The surface we are looking at belongs to a non-specific lipid-transfer protein from the Solanaceae. It is a mostly helical patch, where small side chains lie beside an exposed phenylalanine and charged residues sit toward one edge. A nanobody covers it.

The target sequence is: MAKILIALFALSLILGQTNADIQCSDVISKVSSCEGYLLGKVAAPSPNCCFGLQDLAKVADDSQPDRQTICQCFKAAMQTFPVDFQKAKQLPQICHFKSTIPIEPNVDCSK

The starting nanobody is: QVQLQESGGGLVQPGGSLRLSCAASGSISSMVYMGWYRQPPGKQREWVATIFSDGSTRYADSVKGRFAISRDNAKNTVYLQMNDLKPEDTAVYYCNALKGTALSWGQGTQVTVSS

Structure prediction before any mutation:
Amino acid sequence: MAKILIALFALSLILGQTNADIQCSDVISKVSSCEGYLLGKVAAPSPNCCFGLQDLAKVADDSQPDRQTICQCFKAAMQTFPVDFQKAKQLPQICHFKSTIPIEPNVDCSK
Amino acid sequence: QVQLQESGGGLVQPGGSLRLSCAASGSISSMVYMGWYRQPPGKQREWVATIFSDGSTRYADSVKGRFAISRDNAKNTVYLQMNDLKPEDTAVYYCNALKGTALSWGQGTQVTVSS
């Protein structure tokens, strides 16, 4: 029973790495409290903003398809909203996570 | 890829109102967000308003209090009600939509605010 469940779980992880599980609505929800900081209305990100980014960084580290989806969602958001790119680039340092996605409008999300 | 078609633009005097429509080729209930962008003459495109899948809305400071974004899922249409229009609101207005990870744009509708 347990060995079968572990094997099925391991197989789903291998197969799941070709398809993203995260959706852009999840990404937007996790970073919604970053809005004031990214739009230049407040000087520092809220704790909830940092928690959301840390969760996304972990998801991106654990799955390349999820990383690609998160990257594409960020790219779309940067093309839609007036994000302050210089403030966005400071978030990994401020919120204590490793950036896995370049903050730029021309990012290639396939890498 | 979602097709988007804007309508409702025109010539209006300062202080007037217009309602823009953006009809989508498919269901809008599954969109991550839809919204409006504008490009004033000789300027870069700028964000105007967005409505998210949960119904929440966001506005640029320059239009807050004067513009209202809404949607009708049954008609697959997003609206921008523009009140108290000013000459600086003159622009081509574009609809956009994010479905999954694919961002789509409409072709635009002209709004001109002039006395």

We number both chains sequentially, without an antibody numbering scheme. Every structure and binding effect here comes from a prediction model, so treat each as a plausible guess, not a measurement.

At the start, the binder's Tyr33, Trp47, Thr50 and Phe52 gather around the target's Phe81, while CDR3 lies against target Cys24, Gln72 and Ala76. Binder Arg58 and Asp61 form salt bridges with target Glu35 and Lys41. Each trial makes replacements in the best binder so far, which we call the working design.

## Trial 1: Positions 33 and 103

We begin with Tyr33 to His in CDR1 and Leu103 to Asp in CDR3. The tyrosine hydrogen-bonds to target Thr80 and packs against it and Phe81, while the leucine rests on target Ala76.

This variant is predicted to bind far more weakly, with no reliable pose. A smaller ring or a charge beside alanine could each be responsible.

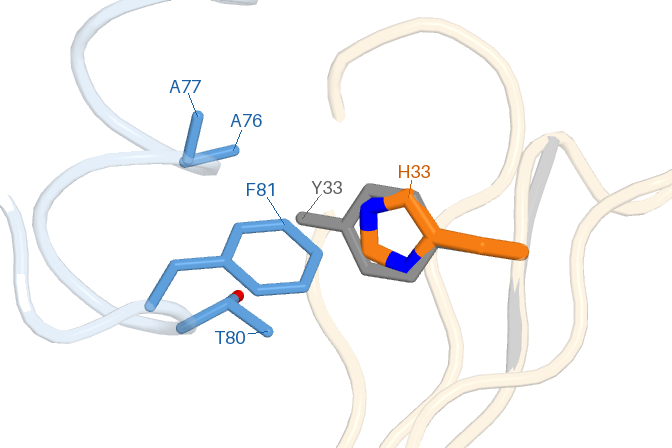
Tyr33 to His, overlaid on the earlier pose near target Thr80 and Phe81, with the old side chain gray, the new one orange and target residues blue. Here and below, any dashes link polar atoms that lie close in one sampled model; the description keeps to bonds found in a majority of the models.

## Trial 2: Positions 32 and 52

Next come Val32 to Ser and Phe52 to Trp. The valine touches target Cys24, and the phenylalanine, in CDR2, lies against target Ile28 and Phe81.

Predicted binding falls steeply, and the model cannot place the binder with confidence. Serine gives up nonpolar surface, and tryptophan may be too bulky.

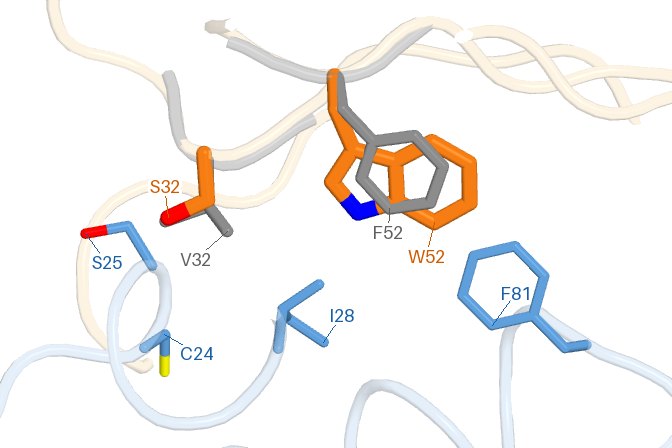
Phe52 to Trp and Val32 to Ser, overlaid on the earlier pose near target Cys24, Ile28 and Phe81.

## Trial 3: Positions 50 and 103

Now take Thr50 to Gln, beside target Phe81, with Leu103 to Phe, over target Ala76.

The pair is predicted to bind much more weakly. No dependable pose emerges, but both side chains grow, so crowding is plausible.

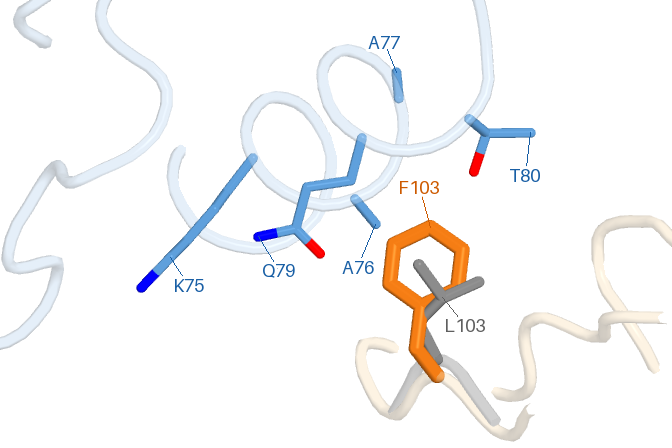
Leu103 to Phe, overlaid on the earlier pose near target Ala76, Gln79 and Thr80.

## Trial 4: Positions 100 and 103

Gly100 to Tyr and Leu103 to Asn both alter CDR3. The glycine only grazes target Cys24, and the leucine covers target Ala76.

The model predicts far weaker binding and leaves the pose uncertain. Glycine allows backbone shapes that tyrosine resists, though this pair cannot tell us which replacement matters.

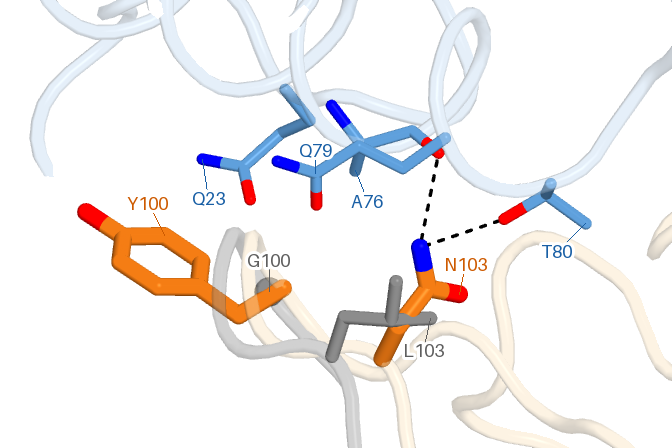
Leu103 to Asn and Gly100 to Tyr, with target Gln23, Ala76 and Thr80.

## Trial 5: Positions 33 and 101

Tyr33 to Leu changes the ring against target Thr80 and Phe81. It comes with Thr101 to Asp, where threonine contacts target Cys24 and hydrogen-bonds to target Gln72.

Binding is predicted to be much weaker, without a trustworthy pose. Losing the ring and its hydroxyl may hurt, as may bringing a charge against an uncharged surface.

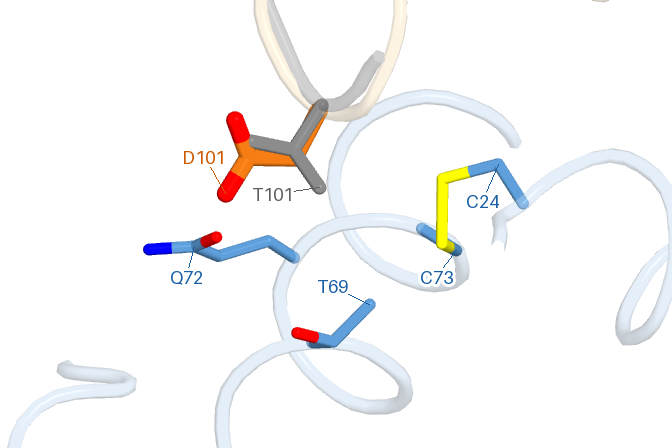
Thr101 to Asp, overlaid on the earlier pose near target Cys24, Thr69 and Gln72.

## Trial 6: Positions 31 and 33

Here we have Met31 to Phe and Tyr33 to Trp. The methionine makes no lasting contact with the target, while the tyrosine meets target Thr80 and Phe81.

This variant is predicted to bind more tightly and becomes the working design. Trp33 loses the tyrosine's hydrogen bond but extends its packing to target Ile28, Ala76 and Ala77, and binder Asn96 now hydrogen-bonds to target Thr80. The broad ring probably fills the space above the small alanines. Phe31 has no steady contact, although we cannot exclude a contribution.

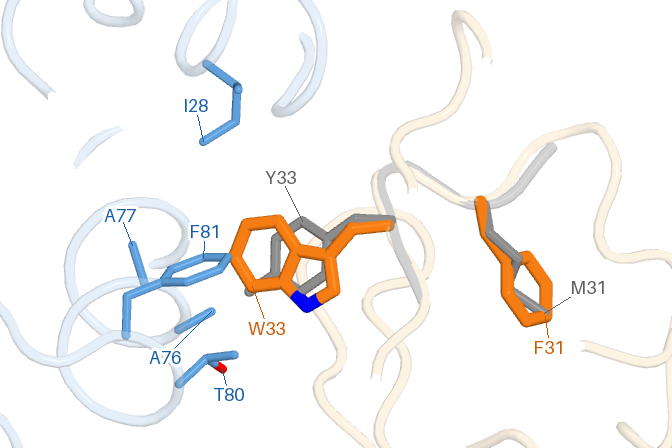
Tyr33 to Trp and Met31 to Phe, with target Ile28, Ala76, Ala77, Thr80 and Phe81.

## Trial 7: Positions 96 and 98

Asn96 to Gln lengthens that new partner of target Thr80. Leu98 to Trp enlarges a CDR3 residue lying against target Cys24 and Ala76.

Together they are predicted to weaken binding greatly, and no pose is convincing. There may be too little room for one or both.

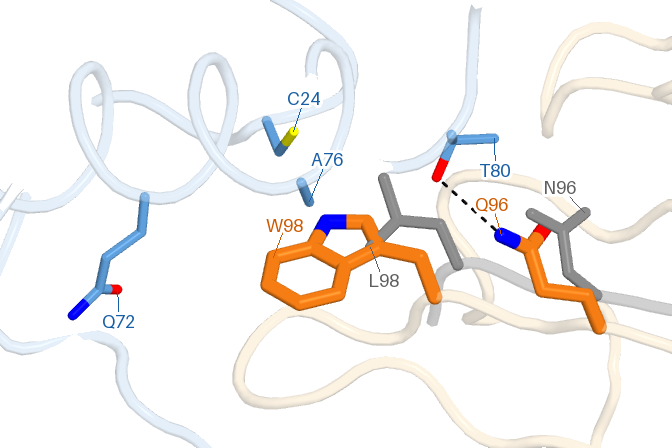
Leu98 to Trp and Asn96 to Gln, with target Cys24, Ala76 and Thr80.

## Trial 8: Positions 33 and 101

Consider Trp33 to Met with Thr101 to Asp. The tryptophan spans the target from Ile28 to Phe81, and the threonine now touches target Cys24, Thr69 and Gln72.

The prediction is much weaker binding, with the pose unsettled. Flexible methionine may be a poor substitute for a flat ring, but Asp101 is also shared with trial 5 and could explain both results.

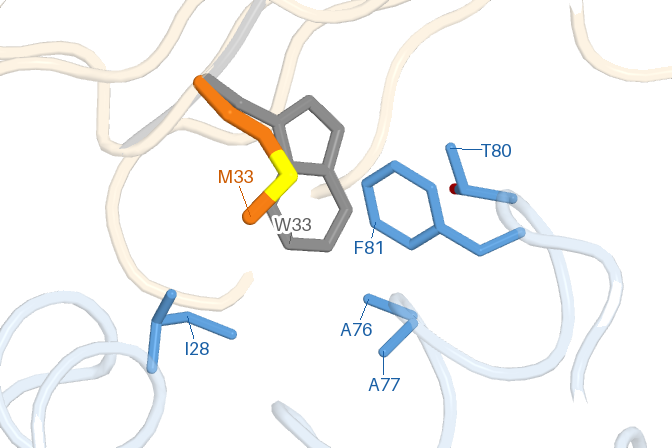
Trp33 to Met, overlaid on the earlier pose near target Ile28, Ala76, Thr80 and Phe81.

## Trial 9: Position 52

Phe52 to Ser is a single replacement, at the ring touching target Ile28 and Phe81.

On its own, it is predicted to make binding far weaker. The model finds no reliable pose, presumably because small, polar serine cannot cover those two hydrophobic side chains.

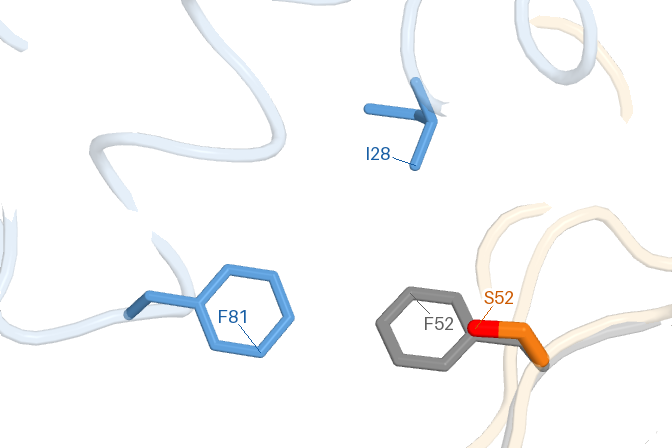
Phe52 to Ser, with target Ile28 and Phe81.

## Trial 10: Position 98

Leu98 to Ile moves one branch of the side chain that meets target Cys24 and Ala76.

The variant is predicted to bind far more weakly. Isoleucine only brushes those residues, and the hydrogen bond from Asn96 to target Thr80 disappears, although binder Val32 picks up target Ser25. The two isomers are similarly hydrophobic, so shape seems to decide the fit.

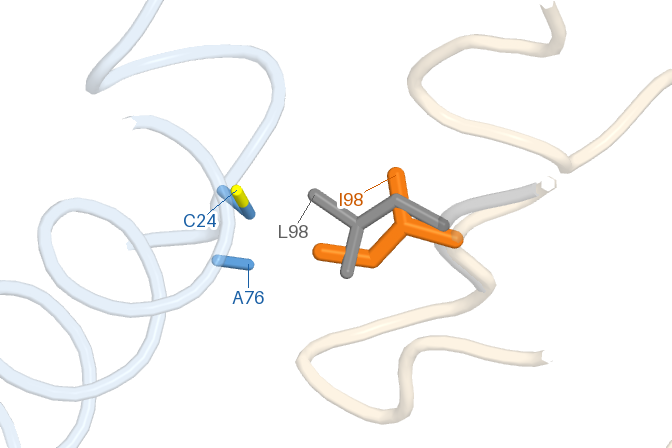
Leu98 to Ile, with target Cys24 and Ala76.

## Trial 11: Position 103

Leu103 to Val shortens the side chain over target Ala76.

Predicted binding weakens. Valine still packs on that alanine, so the contacts offer no clear explanation.

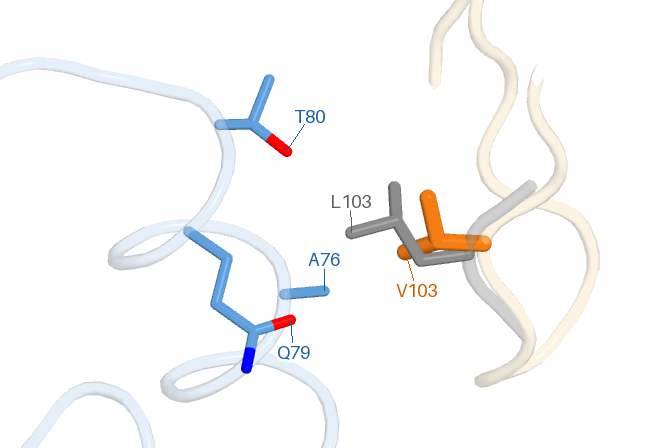
Leu103 to Val, with target Ala76, Gln79 and Thr80.

## Trial 12: Position 53

Ser53 to Ile changes a CDR2 residue that just reaches target Ser25.

The binder is predicted to hold more tightly, and we carry Ile53 into the working design. Its contact with Ser25 remains marginal and does not explain the gain. Perhaps the branched side chain steadies the loop next to Phe52.

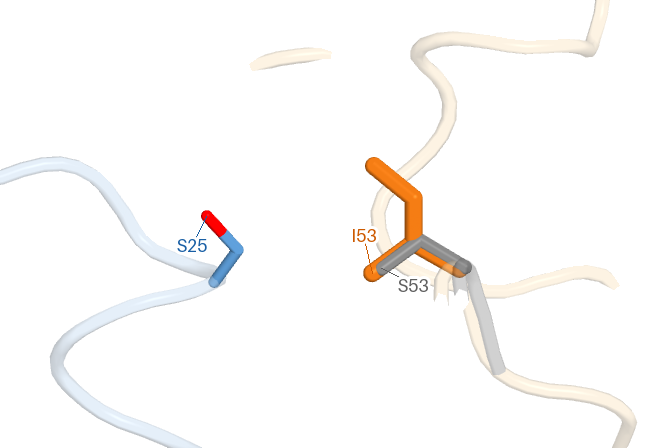
Ser53 to Ile, with target Ser25.

## Trial 13: Position 52

With Phe52 to Asp, we return to the ring against target Ile28 and Phe81.

Much weaker binding is predicted, and the binder's placement is uncertain. Aspartate removes the ring and offers a charge to nonpolar neighbors, which probably makes shedding its water costly.

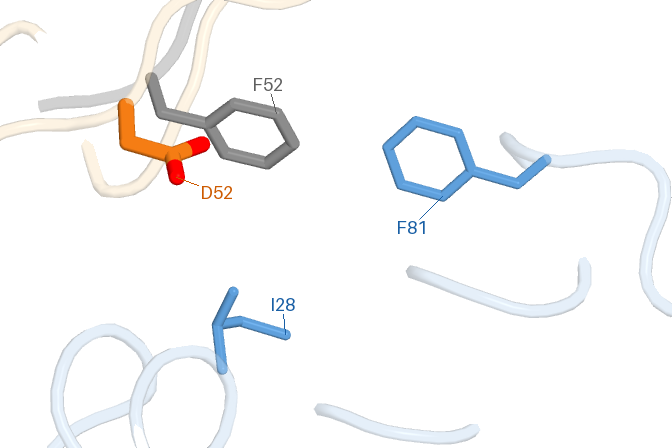
Phe52 to Asp, with target Ile28 and Phe81.

## Trial 14: Positions 52 and 100

Phe52 to Leu keeps a hydrophobic residue facing target Ile28 and Phe81. Alongside it is Gly100 to Asn, at the fringe of target Cys24.

This pair is predicted to bind more weakly. Leu52 makes no steady contact, Asn100 still only skims Cys24, and Asn96 loses its hydrogen bond. Leucine may lack the ring's reach, though Asn100 could share responsibility.

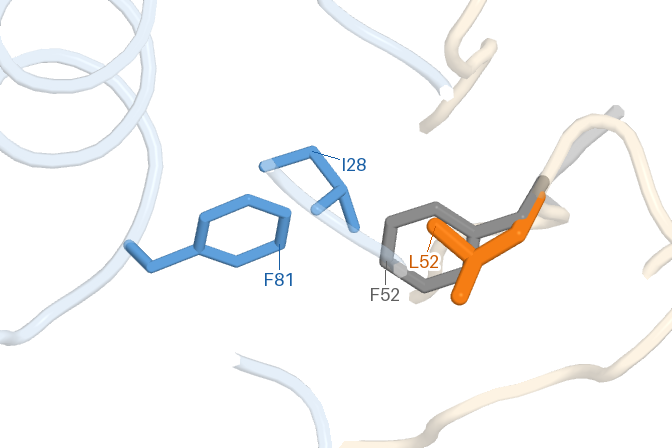
Phe52 to Leu, with target Ile28 and Phe81.

## Trial 15: Positions 33 and 50

Trp33 to Asp and Thr50 to Ile alter two neighbors of target Phe81. The tryptophan also covers target Ile28, Ala76, Ala77 and Thr80.

We see a large drop in predicted binding and no credible pose. Trading the broad ring for a small charged group is the likelier cause, but Ile50 is not tested alone.

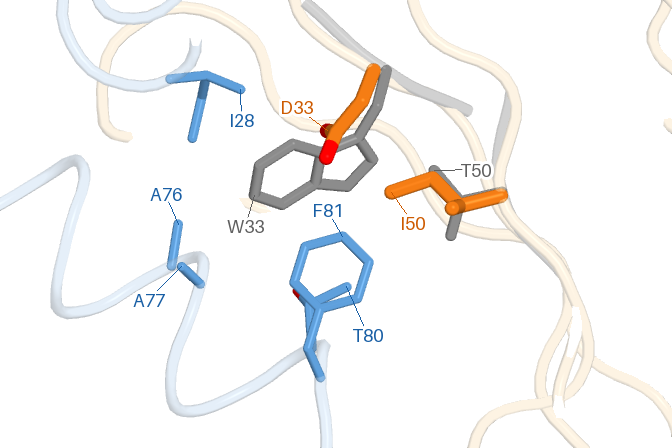
Trp33 to Asp and Thr50 to Ile, overlaid on the earlier pose near target Ile28, Thr80 and Phe81.

## Trial 16: Positions 50 and 103

Thr50 to Val swaps a hydroxyl for a methyl beside target Phe81. It accompanies Leu103 to Val, where the leucine now only grazes target Ala76, Gln79 and Thr80.

The result is predicted to bind more weakly. Val50 keeps the Phe81 contact, Val103 packs on Ala76 and Val32 gains target Ser25, but Asn96 loses its hydrogen bond. Val103 alone is unfavorable in trial 11, so it may account for this outcome too.

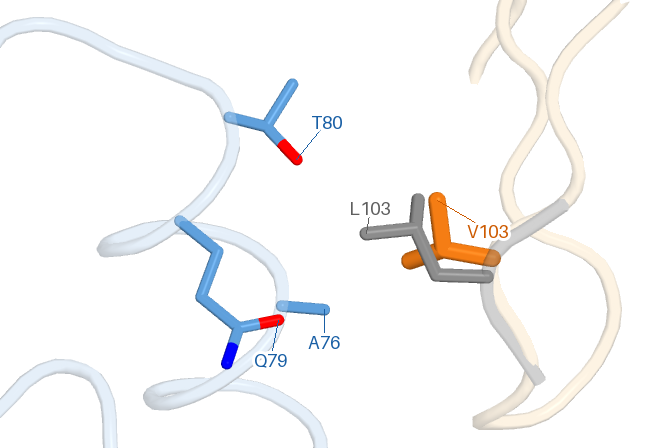
Leu103 to Val, with target Ala76, Gln79 and Thr80.

## Trial 17: Positions 57 and 103

Thr57 to Leu changes a CDR2 residue with no steady target contact. Leu103 to Asn changes the loose neighbor of target Ala76, Gln79 and Thr80.

The variant is predicted to bind more tightly, and both replacements join the working design. Asn103 packs on Ala76 and hydrogen-bonds to Thr80, while Asn96 gives up its bond to that threonine. Leu57 still has no steady contact. A neutral amide plausibly suits both the small alanine and the polar threonine, though we cannot divide the credit. Looking back, Tyr100 becomes the likelier problem in trial 4, although the background there differs.

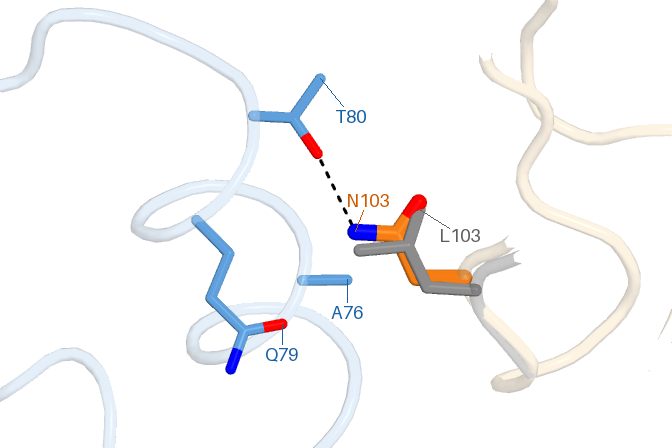
Leu103 to Asn, with target Ala76, Gln79 and Thr80.

## Trial 18: Positions 50 and 98

Thr50 to His puts a ring where threonine meets target Phe81. Leu98 to Ala trims the side chain against target Cys24 and Ala76.

Binding is predicted to be far weaker, with no secure pose. Histidine may crowd Phe81, and alanine probably falls short of the surface that leucine reaches.

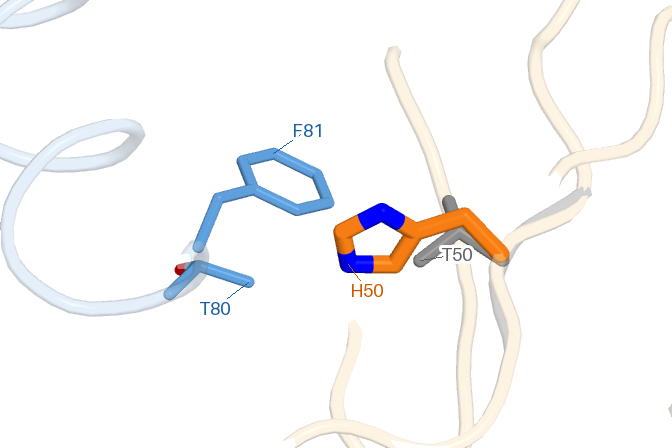
Thr50 to His, overlaid on the earlier pose near target Thr80 and Phe81.

## What this target wants

The best design overall comes from trial 17. It carries Met31 to Phe, Tyr33 to Trp, Ser53 to Ile, Thr57 to Leu and Leu103 to Asn. It is predicted to bind far more tightly than the starting nanobody, with a confidently modelled interface.

Its sequence is: QVQLQESGGGLVQPGGSLRLSCAASGSISSFVWMGWYRQPPGKQREWVATIFIDGSLRYADSVKGRFAISRDNAKNTVYLQMNDLKPEDTAVYYCNALKGTANSWGQGTQVTVSS

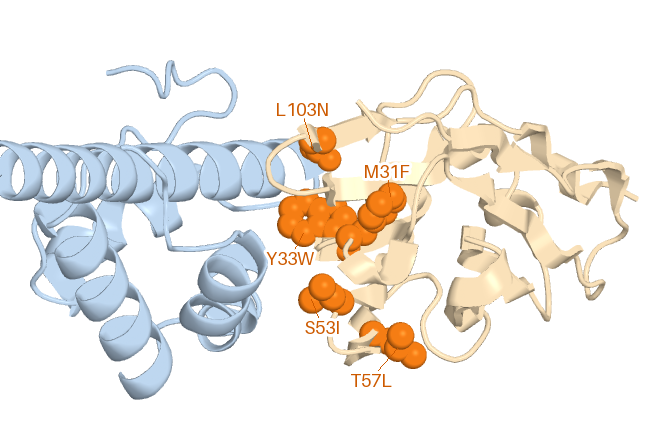
The final complex, with the target pale blue, the binder pale orange and side chains that differ from the start as orange spheres.

The predictions favor an aromatic cluster around the target's Phe81. Binder Trp33 covers the broad, mostly nonpolar surface beside it, Phe52 spans it and target Ile28, and compact Thr50 and framework Trp47 complete the group.

Over target Cys24 and Ala76, they favor leucine's particular shape at binder position 98. Near target Thr80, the preferred design has a neutral hydrogen-bonding Asn103. It also retains Val32, Gly100 and Thr101, along with the untested backbone hydrogen bonds from Tyr37 and salt bridges from Arg58 and Asp61. Ile53 helps predicted binding for reasons the contacts leave open.

The predictions argue against small or charged residues at binder position 52, isoleucine at 98 and valine at 103. More tentatively, because these come from paired replacements, they discourage shrinking the ring at 33, adding bulk at 50, 52, 98 or 100, and placing aspartate at 101 or 103.